Interviewer: The target is an HMA domain-containing protein from Cytophagales: MVILVFKTSLMNRKQIQAISPSLNDHPSVLSWSVDLEDWERILRIEATNQSSAHEIAASIKALGFECEELNH

The starting antibody Fv is: VH: EVQLVESGGGLVQPGGSLRLSCAASGFTVSSYFIHWVRQAPGKGLEWVASIYPSKGATSYADSVKGRFTISADTSKNTAYLQMNSLRAEDTAVYYCARDEWYDGSTGNTHALDYWGQGTLVTVSS VL: DIQMTQSPSSLSASVGDRVTITCRASQSASNFRVAWYQQKPGKAPKLLIYSTDKLQSGVPSRFSGSRSGTDFTLTISSLQPEDFATYYCQQTYRLVPLTFGQGTKVELK

The predicted pose of the binder on its target:
């Protein structure tokens, strides 16, 4: 199990609601939340493995948001 | 209706082994995180291990890594804790608990909404 | 990583008293959440509060949860005889490891 951390362009709760189905339905995602008070709008995901990071970021980008995994 | 029942506790010598069972009813164990949490006599709660059977996720506390193995048998709706190389400091009541998922406005959170009654493991010469 | 420091370790109170228990988190994030549990002697813990301030089904409304910064509070507005127990907070920001406060024992004065 791993923690994946992304900076995002998410600005509000409506945008978080827009990405929620993609994350809730993702087979590798165990838990997720967004810190809207962080200036990078940090999306933190607990996932089954690190190999999911690219697919998750691609899914968020496909919904029209920036999403870039932070340095590990 | 949701129920968890632990069994398999007992007295064992240091270096010995025990297998604990957590039989679930009223829900499908494979669809939840199931945790083992222990409590030494007169002490607080200490996490031991976790499993999400359908997602293939497991995790262990550092104090038990390499000695304990968590598993599940979905056909019996039961989680297990295999405890090897037991030590006196492993003496505790062992609980299994279900981790329920809660949606929120900025993501999700969780909590242990159902616990079993516990099973006592005593490691003594 | 995450530490939950619970205070006080014990307290004595009378039926009808307002009781406050505090749990301080070692980290600060707007999406930090806690759960609160009640444990009576010889029994398993029971969930009272999830998501910091949401009351679990079947839990009396005299129980409430709140947050101020890194301080999370469980309040019992009017203590009842069945409320004498030990209370634990748990961080629910990380799914694993589970991290509990060390407990607060509420005793009859």

Designer: All structures and binding outcomes here are computed predictions, with no measurements behind them.

Interviewer: With each chain numbered sequentially, H: for heavy, L: for light and target residues unprefixed, is binding gained or reduced with H:G107Y, L:Y93N and L:R94V?

Designer: Sharply reduced, the prediction says. In the starting CDR-L3, L:Y93 lies against R44 and hydrogen-bonds to it through its backbone, while L:R94 rests on I3. Shorter side chains may cover these strand residues poorly, but the variant has no reliable pose to confirm that.

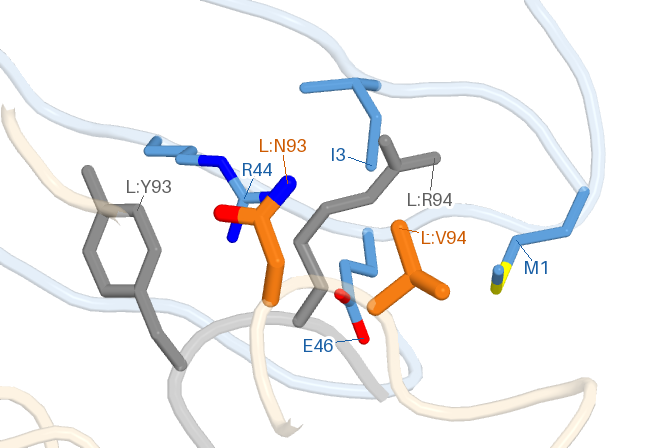
L:R94V and L:Y93N near M1, I3, R44 and E46, with old side chains gray, new ones orange and target residues blue. Dashes in these pictures mark polar contacts in a single prediction; some don't hold up in repeat predictions, and the text doesn't count them.

Interviewer: What is the expected outcome of H:S105D, H:G107A and L:V96F?

Designer: Probably much weaker binding. Originally, H:S105 in CDR-H3 hydrogen-bonds to helix residue R13, and L:V96 touches M1. Aspartate might seem to suit arginine, but this combination cannot be placed confidently.

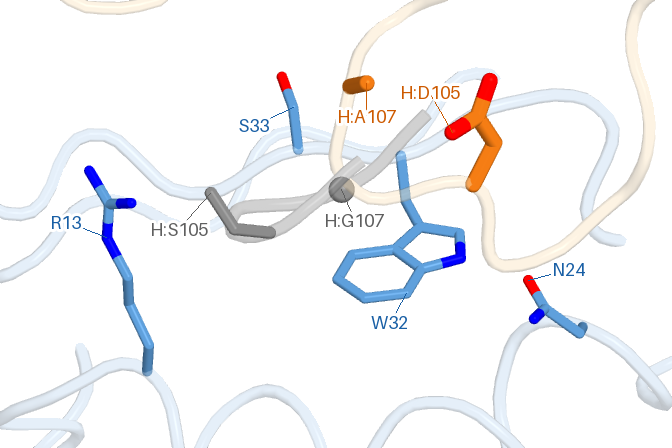
H:S105D and H:G107A overlaid on the earlier pose, near R13, N24, W32 and S33.

Interviewer: Could H:G107K and L:R94T boost binding?

Designer: No, they likely reduce it greatly. H:G107 only grazes I16, W32 and S33, yet there may be no room for lysine. Threonine could also lose L:R94's reach to I3. The new contacts are uncertain.

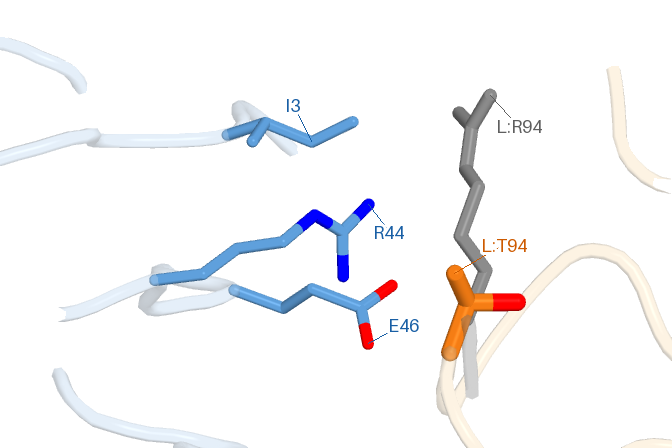
L:R94T beside I3, R44 and E46.

Interviewer: Is binding gained or reduced with H:F33W and H:S59D?

Designer: Greatly reduced, by prediction. H:F33 in CDR-H1 sits against M1 and L30, and H:S59 in CDR-H2 brushes M1. Extra bulk and charge may suit this hydrophobic patch badly, though no dependable pose emerges.

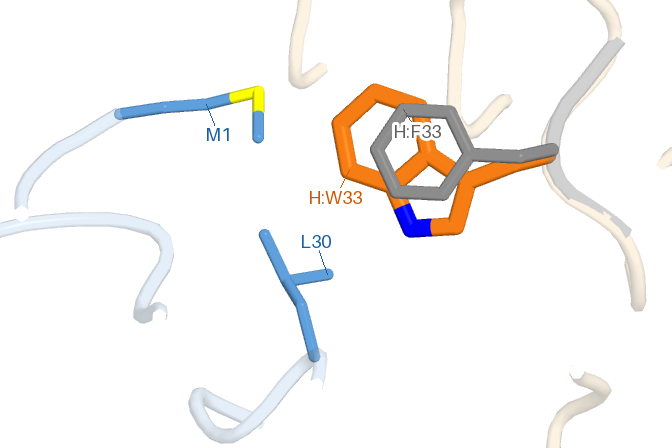
H:F33W overlaid on the earlier pose, near M1 and L30.

Interviewer: What should we expect from L:Y93V and L:L95Y?

Designer: Probably a large loss of binding. L:L95 fits against L30 and S31, its backbone bonding to E46. Tyrosine might crowd that spot while valine removes the ring beside R44, but the new arrangement is unresolved.

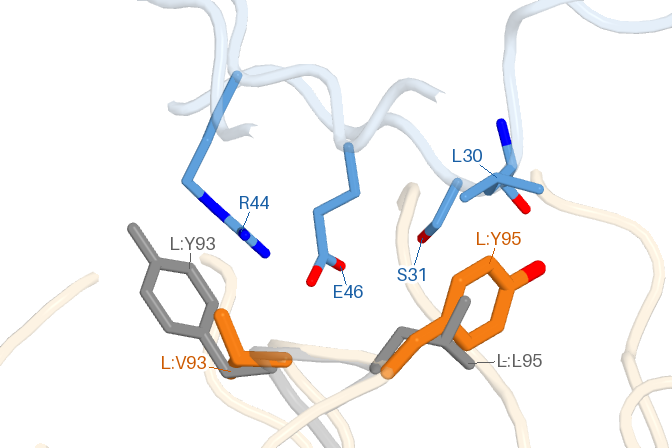
L:L95Y and L:Y93V overlaid on the earlier pose, near L30, S31, R44 and E46.

Interviewer: Could H:G107F and L:R94F strengthen binding?

Designer: No, it likely falls steeply. Phenylalanine could in principle replace L:R94's contact with hydrophobic I3, but without a trustworthy pose I cannot separate its effect from that of the ring at H:107.

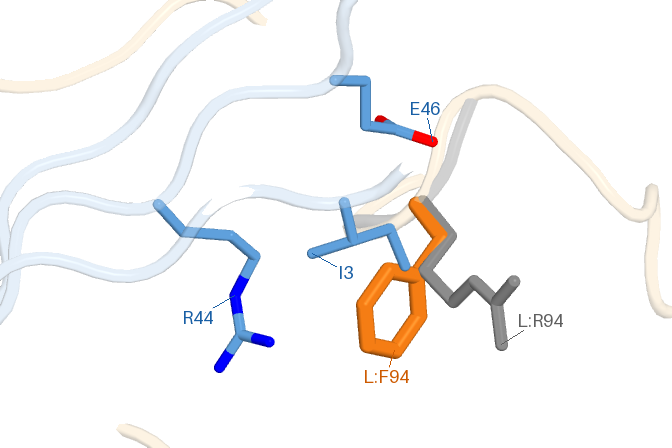
L:R94F beside I3, R44 and E46.

Interviewer: Does binding rise or fall with L:N31D and L:V96P?

Designer: It is predicted to fall sharply. L:N31 in CDR-L1 hydrogen-bonds to S33 and lies along V34 and D35. Aspartate brings like charge toward D35, and proline may reshape CDR-L3 near M1. With no settled pose, the cause stays open.

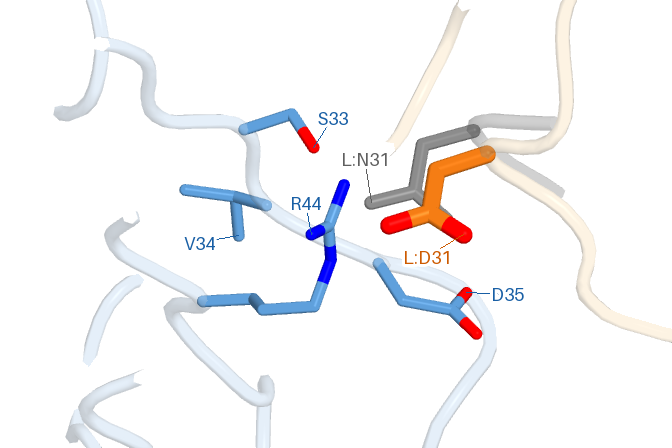
L:N31D overlaid on the earlier pose, near S33, V34, D35 and R44.

Interviewer: What is expected of H:K55I, H:S105Q and L:R94E?

Designer: Probably far poorer binding. H:K55 in CDR-H2 donates a hydrogen bond to V29's backbone, which isoleucine's side chain cannot do. The partners of R13 and I3 change too, and the variant has no reliable placement.

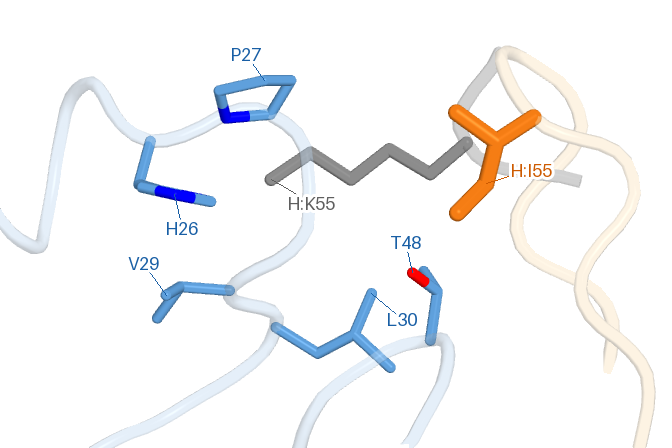
H:K55I overlaid on the earlier pose, near H26, P27, V29 and L30.

Interviewer: Could H:A57P, H:S105P and H:G107E improve affinity?

Designer: No, a large drop is likely. H:A57 nestles against M1 and L30, and H:S105 bonds to R13. Prolines restrict the backbone and could distort both loops, although the resulting pose is uncertain.

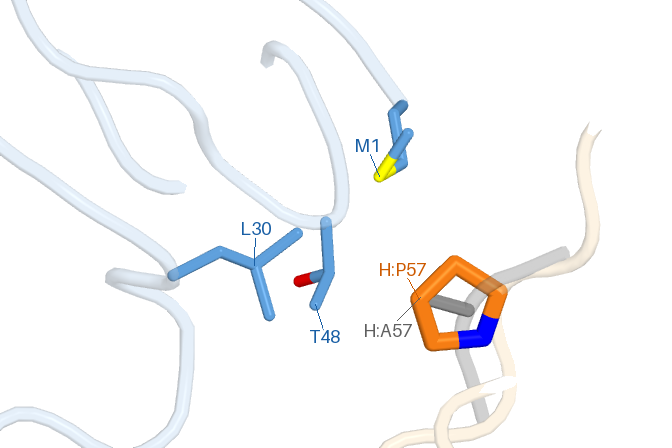
H:A57P beside M1, L30 and T48.

Interviewer: Is binding gained or reduced with H:E100Q, H:W101R and L:N31D?

Designer: Gained, in the prediction, so all three carry forward into the running best. Neither new CDR-H3 residue contacts the target steadily, and the old tryptophan only skimmed N24 and L30. L:D31 loses the S33 bond and sits near negatively charged D35, so local contacts don't explain the gain.

Elsewhere, H:K55 adds hydrogen bonds to the backbones of N24 and H26, and H:Y102 meets S20. H:S105 loses its R13 bond, while H:F33 and H:A57 leave M1. The benefit may come indirectly, from the loops settling differently.

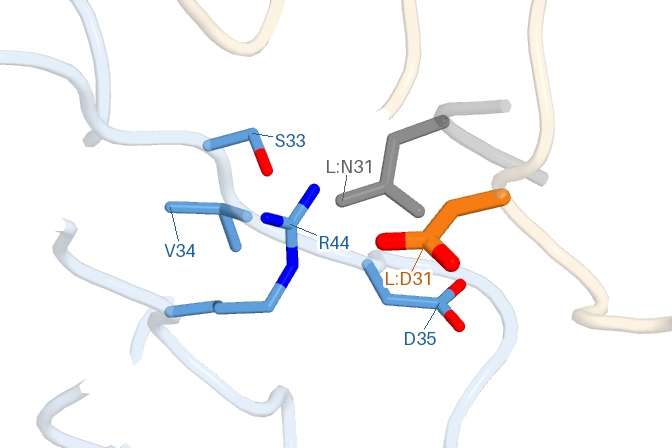
L:N31D beside S33, V34, D35 and R44.

Interviewer: What is the expected outcome of H:K55M and L:D31Y?

Designer: Probably greatly diminished binding. Methionine resembles lysine's stem but lacks the amine that bonds to the backbones of N24, H26 and V29. That is a plausible cause, though tyrosine near D35 may contribute and no clear pose emerges.

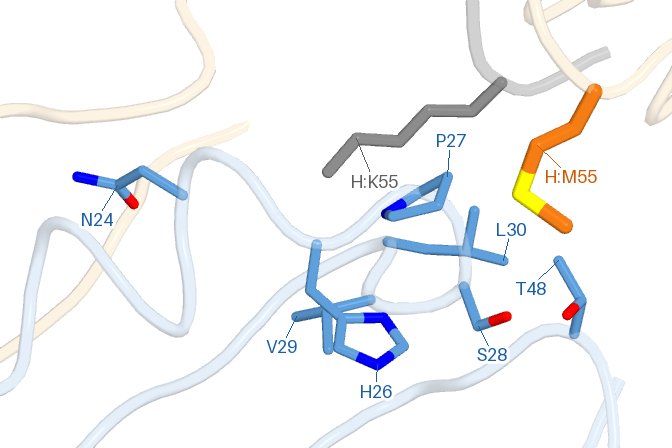
H:K55M beside N24, H26, P27, V29 and L30.

Interviewer: Could H:T106F, H:G107S and L:Y93F boost binding?

Designer: No, they likely weaken it severely. H:T106 contacts I16 and L36 and pairs backbone to backbone with V34, whereas phenylalanine only grazes the target. L:F93 stays against R44 but loses the backbone hydrogen bond, and H:Y102 leaves S20. New packing of H:S107 on S33 and H:N108 on W32 apparently cannot compensate.

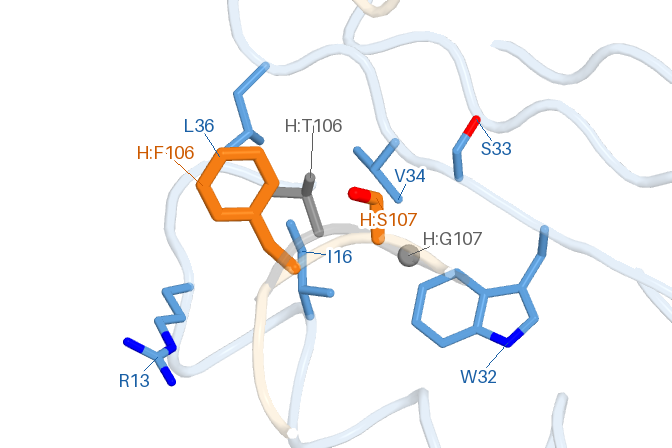
H:T106F and H:G107S among R13, I16, W32, S33, V34 and L36.

Interviewer: Is binding gained or reduced with H:G107V, L:S30T and L:R94K?

Designer: Much reduced, as modelled. Valine finds no steady contact, and threonine loses L:S30's hydrogen bond to D35. Lysine keeps the charge, but not the I3 contact or E46 salt bridge that L:R94 has in the running best. The H:T106 bond to V34 and the H:Y102 contact with S20 disappear again.

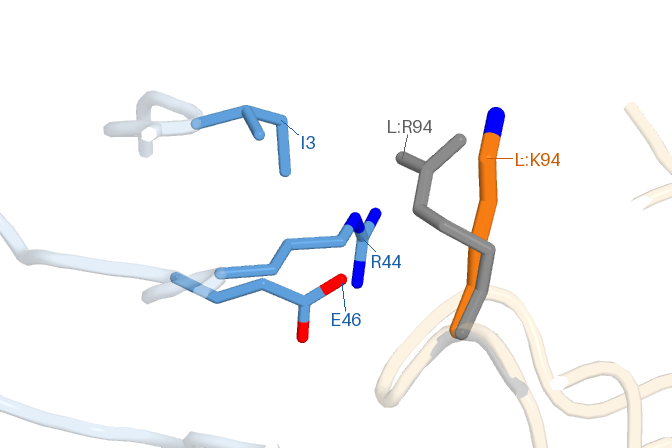
L:R94K beside I3, R44 and E46.

Interviewer: What should we expect from H:G104F and H:G107F?

Designer: Probably far weaker binding. H:F107 gains packing against I16, W32, S33 and V34, but H:F104 loses glycine's backbone bond to Q17. H:T106 gives up I16 and its V34 bond, and H:Y102 trades S20 for N24. I infer that the glycines allow a loop shape worth more than the added hydrophobic contact.

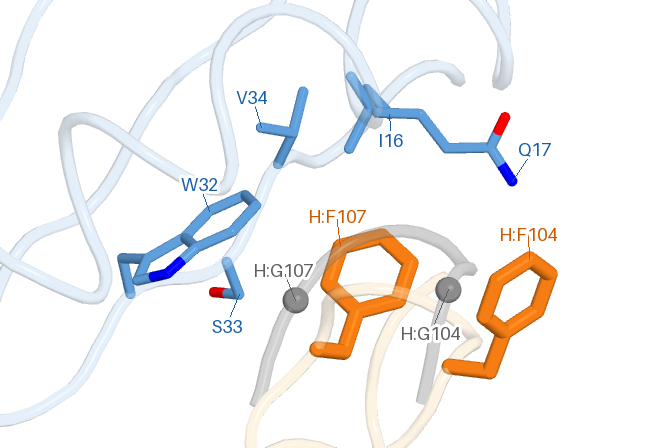
H:G107F and H:G104F among I16, Q17, W32, S33 and V34.

Interviewer: Could H:F33M and L:S30G strengthen binding?

Designer: Yes, they likely do, and both join the running best. Methionine gives up H:F33's contact with L30, while H:Y52 now packs there. Glycine still hydrogen-bonds to D35, using its backbone. L:D31 also bonds to S33, and H:Y102 adds N24, although H:T106 leaves L36. Slimmer residues may let their neighbors fit better, but neither substitution can be credited alone.

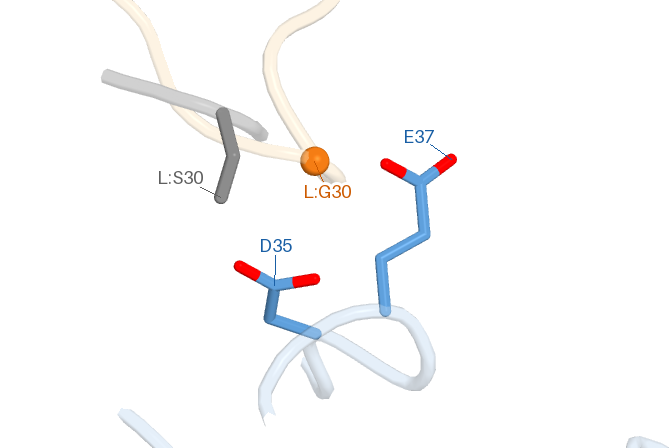
L:S30G beside D35 and E37.

Interviewer: Does binding rise or fall with H:K55Y and H:G104H?

Designer: It is predicted to fall steeply. Tyrosine is unlikely to reproduce lysine's bonds to N24, H26 and V29, and histidine may disturb the backbone facing Q17. No convincing pose distinguishes these explanations.

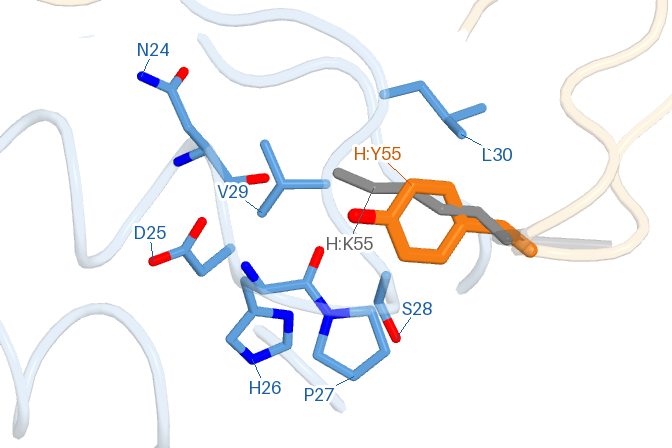
H:K55Y overlaid on the earlier pose, near N24, H26, P27, V29 and L30.

Interviewer: Which design is best overall?

Designer: The one carrying H:F33M, H:E100Q, H:W101R, L:S30G and L:N31D, with a confidently modelled interface and far better predicted binding than the start: VH: EVQLVESGGGLVQPGGSLRLSCAASGFTVSSYMIHWVRQAPGKGLEWVASIYPSKGATSYADSVKGRFTISADTSKNTAYLQMNSLRAEDTAVYYCARDQRYDGSTGNTHALDYWGQGTLVTVSS VL: DIQMTQSPSSLSASVGDRVTITCRASQSAGDFRVAWYQQKPGKAPKLLIYSTDKLQSGVPSRFSGSRSGTDFTLTISSLQPEDFATYYCQQTYRLVPLTFGQGTKVELK

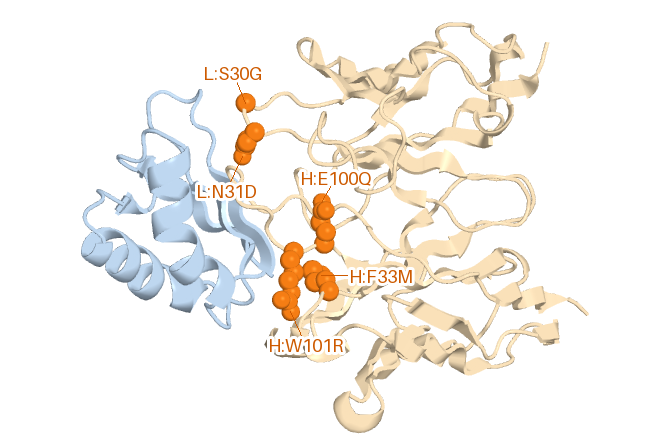
The whole final complex, with the target pale blue, the binder pale orange and side chains that differ from the start as orange spheres.

Interviewer: What does this target want from a binder?

Designer: The predictions favor a CDR-H3 that pairs with the target's strand backbone, H:T106 with V34 and H:N108 with W32. Around that pairing, aromatic H:Y102 covers S20, N24 and W32, H:G104 bonds to Q17, and H:H110 bonds to S31. They also favor lysine at H:55 for the backbone around H26, with H:Y52, H:A57 and L:L95 offering nonpolar surface to L30.

In the light chain, they favor keeping L:Y93 against R44, L:R94 against I3 and L:V96 against M1. Tiny L:G30 suits D35, while polar L:D31 and L:R33 bond to S33. L:D31 also forms a salt bridge with R44, which may offset its closeness to D35.

Avoid replacing H:G107 or H:K55, or adding bulk at the expense of backbone hydrogen bonds. Every design replacing either residue is predicted to fare far worse, although other substitutions always come along, so the individual blame remains an inference.